Q: How can a nanobody grip a site that mixes charged and polar loops with aromatic side chains on strands? The target is a cupin type-2 domain-containing protein from Actinomycetota.

Target: MQVLSSAGRFAPPDPGEGRRYTEELRVPDLSVGTYCIPVGGEDTQSPHTEDEVYVVAAGRARLTAESGTVDVGPGSVVFVPAGEEHRFTDITEDLTVLVFFGPAEYTRRDA

Starting binder: EVQLVESGGGLVQPGGSLRLSCAASRFNLEYYNMYWVRQAPGKGLEWVSEISPSGGTTKYPDSVKGRFTISRDNAKNTLYLQMNSLRPEDTAVYYCAAPKSGHGQPTLSDLDYRGQGTLVTVSS

A: It has to make up for the water it strips from polar groups while fitting the shape of the surface. All structures and binding outcomes here are computational predictions, not measurements. Numbering runs sequentially along each chain, not by an antibody scheme. Substitutions are always in the binder, and each variant is made from and compared with the baseline, the best design so far.

Q: What is the expected effect of T57Q with P99G?

A: Binding is expected to stay about the same, so neither is kept. In CDR3, glycine keeps proline's backbone hydrogen bond to target S46 but loses its packing there. New hydrogen bonds nearby may compensate. Q57 in CDR2 only grazes the target.

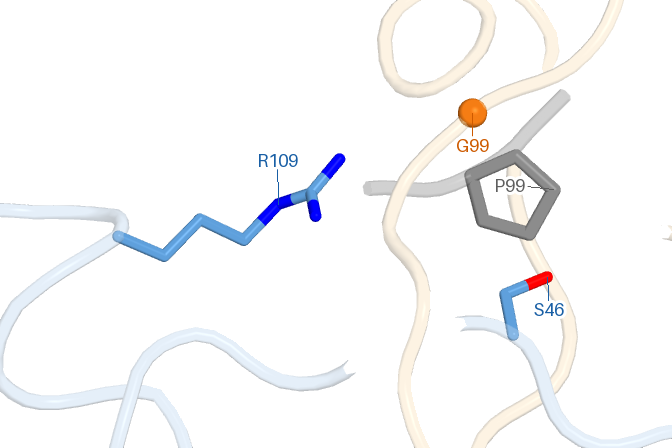
P99G near target S46 and R109, with the old side chain gray, the new one orange and target residues blue. The close-ups each come from a single predicted structure, whose polar contacts are dashed; the description keeps to bonds found in a majority of the models.

Q: Does the binder attach better after H103M?

A: Yes, it is predicted to attach better, and this becomes the baseline. The CDR3 histidine sits among target Y21, Y35, Q45, H48 and F101. Methionine gives up side-chain hydrogen bonds to target Q45, H48 and E105, but keeps the packing and also reaches target V99. A flexible, nonpolar side chain seems to suit this largely aromatic pocket.

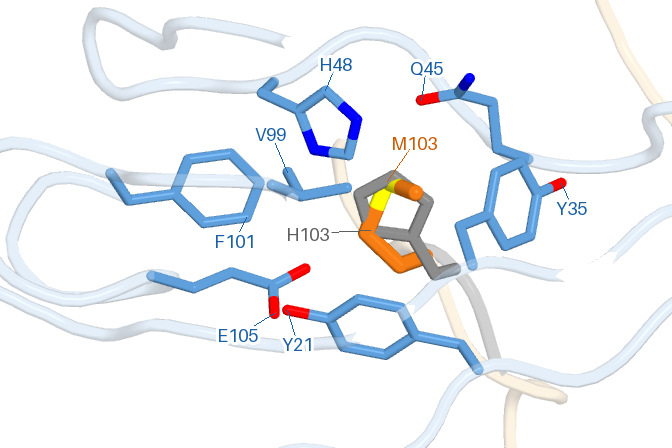
H103M among target Y21, Y35, Q45, H48, V99 and F101.

Q: Do S52H and G102D make the binder less effective?

A: Yes, far less effective in the prediction, with no reliable binding pose. In the baseline, S52 hydrogen-bonds to target E42, and G102 pairs backbone to backbone with target S46. Aspartate may crowd that close approach, but the two effects cannot be separated.

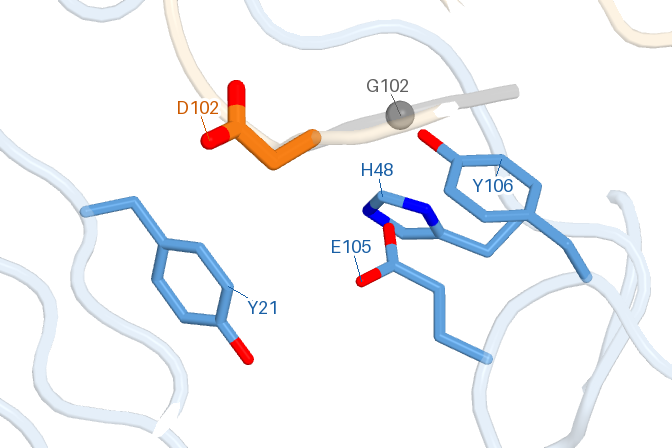
G102D near target Y21, H48, E105 and Y106.

Q: Does P53D favor binding or disfavor it?

A: It strongly disfavors predicted binding, leaving the pose uncertain. This CDR2 proline rests against target E42, T44 and R87. Aspartate removes the ring and may bring negative charge too near target E42.

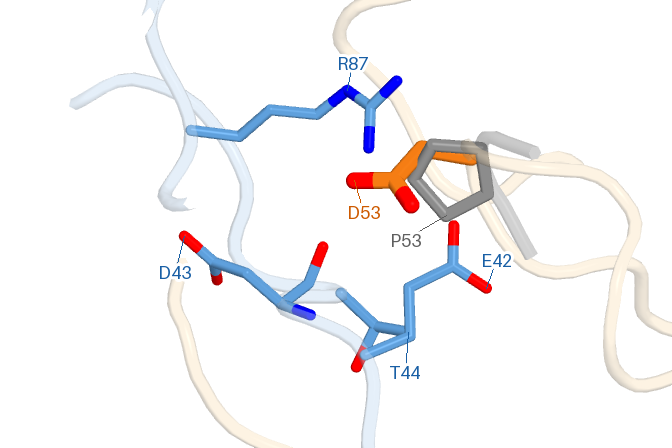
P53D laid onto the earlier pose, beside target E42, T44 and R87.

Q: Before I order M103Y with Q105G, does the pair hurt binding?

A: Yes, modelled binding suffers badly, and no clear pose emerges. Q105 only brushes target E17 and R19, whereas M103 occupies the pocket. A rigid tyrosine may fit poorly, though glycine could also loosen CDR3.

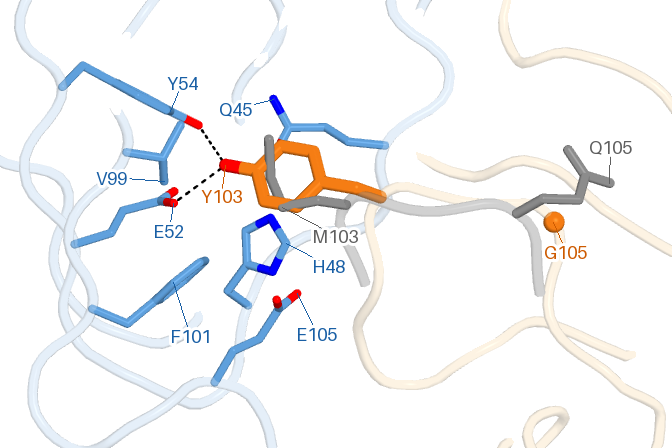
M103Y and Q105G with target Q45, H48, E52, Y54 and F101.

Q: Is P53G with M103Y worth synthesizing for tighter binding?

A: No, it is predicted to bind far worse and cannot be placed reliably. Both the proline against target T44 and the methionine in the pocket are replaced, so either could be responsible.

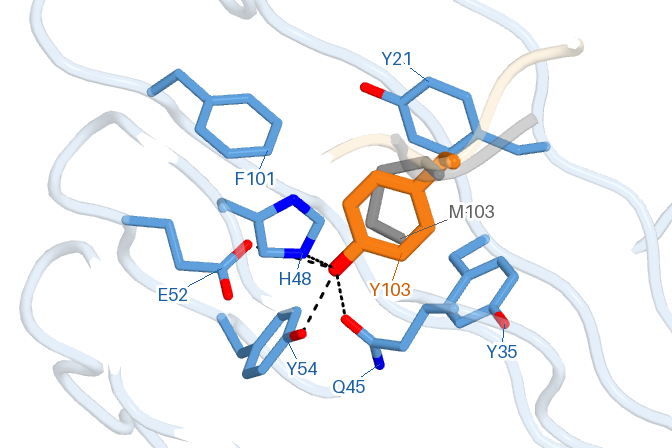
M103Y among target Y21, Y35, H48, Y54 and F101.

Q: What should I expect from N28T with K100R?

A: Little change in predicted binding, so the baseline stands. In CDR1, threonine reproduces asparagine's hydrogen bonds to target E85. In CDR3, arginine, like lysine, lies against target T49 and bonds to the backbone of target R109. Similar chemistry apparently does similar work.

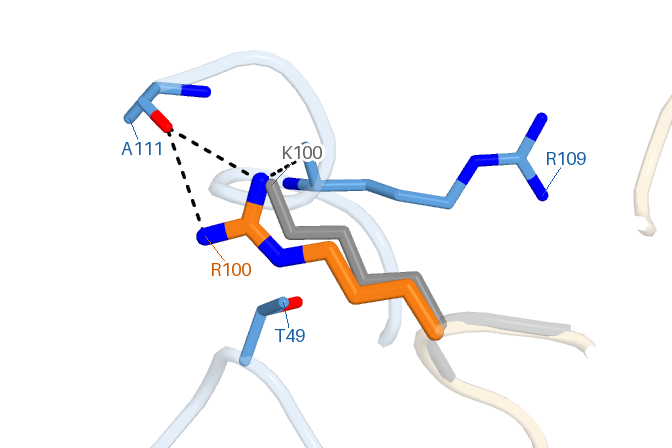
K100R near target T49, R109 and A111.

Q: Does the binder attach better with P53G alone?

A: No, it is predicted to attach far less well, without a dependable pose. Glycine adds neither charge nor bulk, which suggests that proline itself matters, through its packing on target E42, T44 and R87 or its stiffening of CDR2.

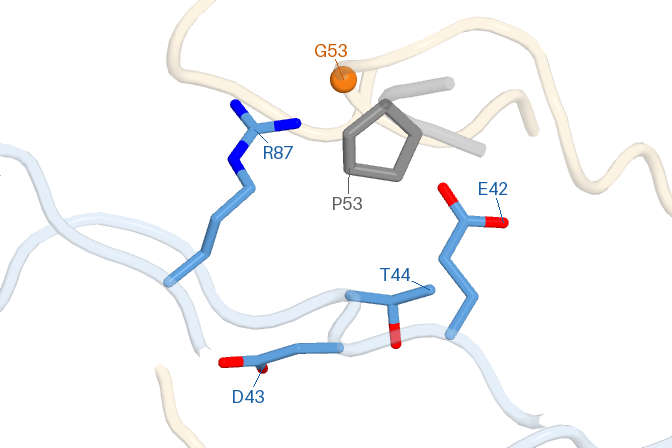
P53G beside target E42, D43, T44 and R87.

Q: Do Y31L and D110E make it less effective?

A: Yes, computed binding is much poorer and the pose is unresolved. Y31 in CDR1 spreads across target T64, A65, E85, H86 and R87, while binder D110 forms a salt bridge with target R109. Leucine may cover less surface, and the longer glutamate may misalign the bridge.

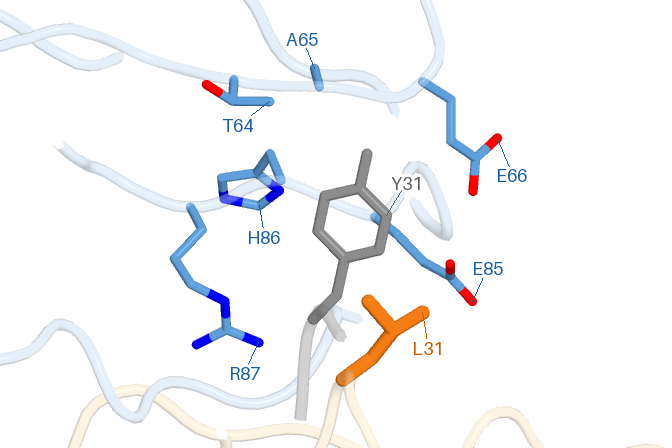
Y31L near target T64, A65, E85, H86 and R87.

Q: Do N33Y and P99Q favor binding or disfavor it?

A: They heavily disfavor it in the prediction, which settles on no trustworthy pose. N33 lies against target T44, and P99 against target S46. Both replacements are larger, so crowding along this target loop is plausible.

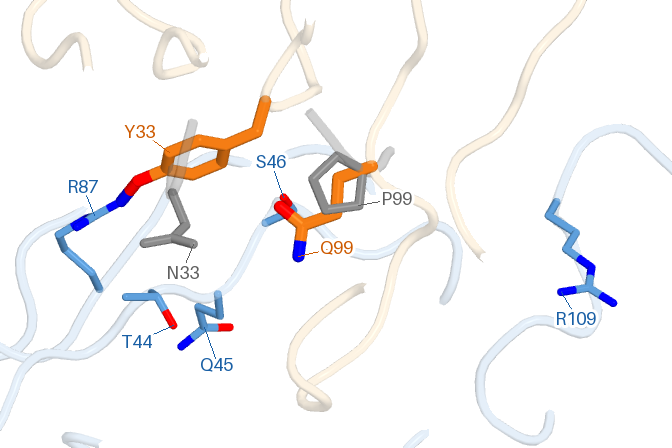
P99Q and N33Y near target T44, Q45 and S46.

Q: Would K100R with M103Y hurt binding?

A: Yes, predicted binding suffers greatly. Tyrosine keeps the pocket packing and adds hydrogen bonds to target Q45, H48, E52 and Y54, so its contacts do not explain the loss. R100, however, now only skims target T49 and R109. Since K100R is tolerated alongside N28T, and each Y103 variant fares badly, tyrosine is the likelier cause, perhaps by displacing the loop.

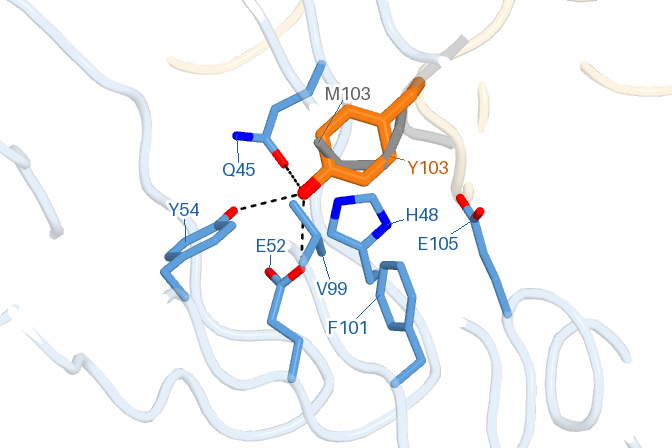
M103Y among target Q45, H48, E52, Y54 and V99.

Q: Is S52Y with D112Q worth making?

A: Likely so: predicted binding improves, and both join M103 in the baseline. Tyrosine trades serine's hydrogen bond to target E42 for packing on target E42 and T44 and a bond to the backbone of target G18. Q112 loses a salt bridge to target R109 but packs against it and hydrogen-bonds to target D110. The gain could come from broader packing, from removing a negative charge near that aspartate, or both.

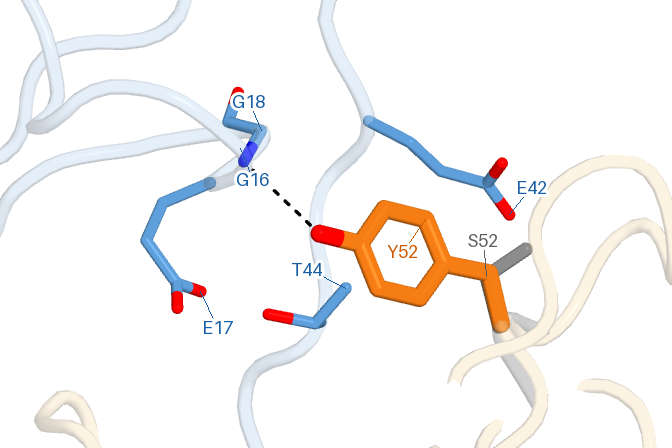
S52Y near target G18, E42 and T44.

Q: What is the expected effect of Y52R with S54D?

A: The pair is expected to diminish binding sharply, with no convincing pose. The ring at 52 disappears, and S54, which hydrogen-bonds to target E42, becomes an acid that could repel it.

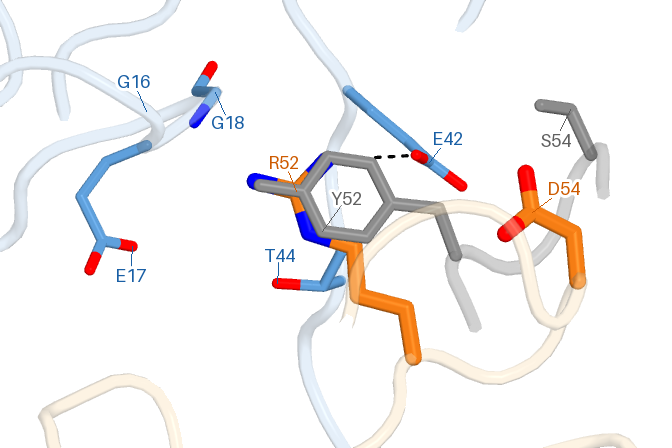
Y52R and S54D near target E17, G18, E42 and T44.

Q: Does it attach better after Y52H and M103H?

A: No, modelled attachment is far weaker. H52 still touches target T44 but loses target G18 and E42. H103 regains its polar bonds but no longer reaches target V99. That fits the earlier preference for methionine, although both substitutions may contribute.

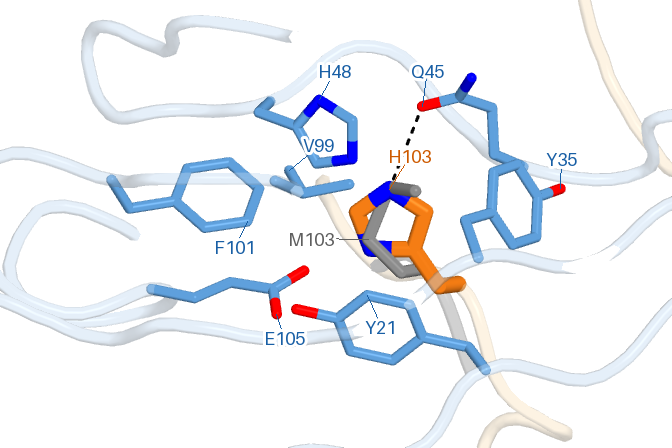
M103H among target Y21, Q45, H48, V99 and E105.

Q: Do G102E and G104I render the binder less effective?

A: Yes, far less effective by prediction, and its placement becomes uncertain. These glycines flank M103 and make backbone hydrogen bonds to target S46 and R19, respectively. Side chains here may obstruct the loop or prevent it from bending into the pocket.

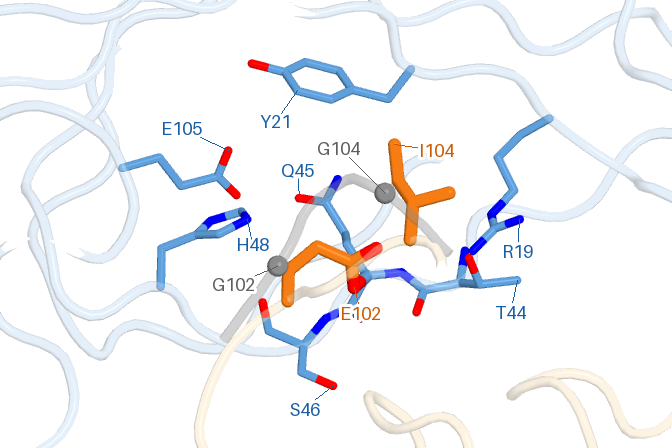
G102E and G104I near target R19, Y21, S46 and H48.

Q: Is binding favored or disfavored by F27N with S101G?

A: Favored, according to the prediction, and both enter the baseline. Residue 27 hardly meets target E85 either way. G101 gives up serine's contacts with target T49, Y106 and R109 for a backbone-to-backbone hydrogen bond with target P47. Glycine may let CDR3 settle better, but some hydrogen bonds elsewhere are lost, and F27N could contribute indirectly.

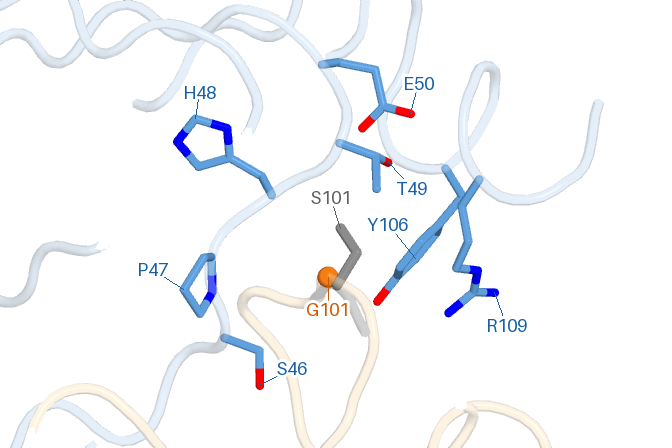
S101G near target P47, T49, Y106 and R109.

Q: Before Y52E with S54K goes on my order sheet, does it hurt binding?

A: Yes, computed binding drops steeply, so neither is kept. E52 loses the bond to target G18 and sits close to target E42, where like charges probably repel. K54 keeps the backbone bond to that glutamate but lacks serine's side-chain bond.

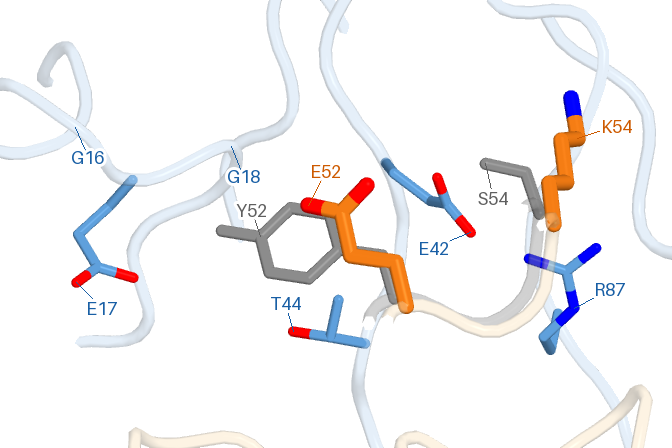
Y52E and S54K near target G18, E42, T44 and R87.

Q: Which design comes out best overall?

A: The one carrying F27N, S52Y, S101G, H103M and D112Q. It is predicted to bind far better than the start, with a confidently modelled interface.

Its sequence: EVQLVESGGGLVQPGGSLRLSCAASRNNLEYYNMYWVRQAPGKGLEWVSEIYPSGGTTKYPDSVKGRFTISRDNAKNTLYLQMNSLRPEDTAVYYCAAPKGGMGQPTLSDLQYRGQGTLVTVSS

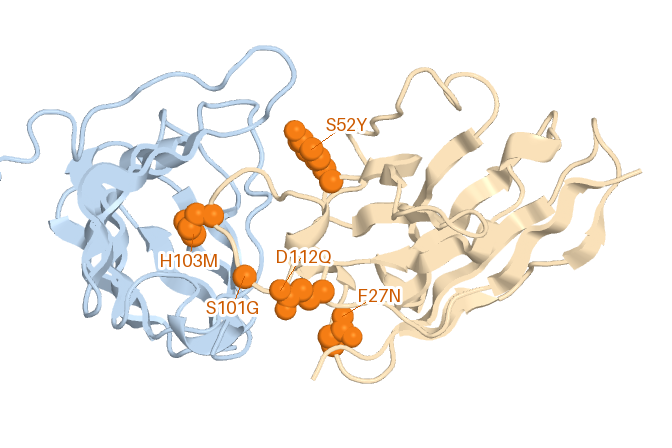
The final complex, with the target pale blue, the binder pale orange and side chains that differ from the start as orange spheres.

Q: So what does this target want from a binder?

A: The predictions favor flexible, nonpolar methionine at 103, reaching target Y21, Y35, V99 and F101, with glycines at 101, 102 and 104 bonding through their backbones. In CDR2 they favor proline at 53, flanked by tyrosine and serine, against target E42 and T44. Binder Y31 and Y32 supply aromatic packing around target E85, while acidic D110 and neutral Q112 of the binder meet target R109. Only positions 53 and 103 are changed alone, so the other preferences are less certain.

The predictions argue against replacing P53, putting tyrosine at 103, adding bulk beside that position, or placing acids near target E42. Extra hydrogen bonds in the pocket appear to count for less than a good fit.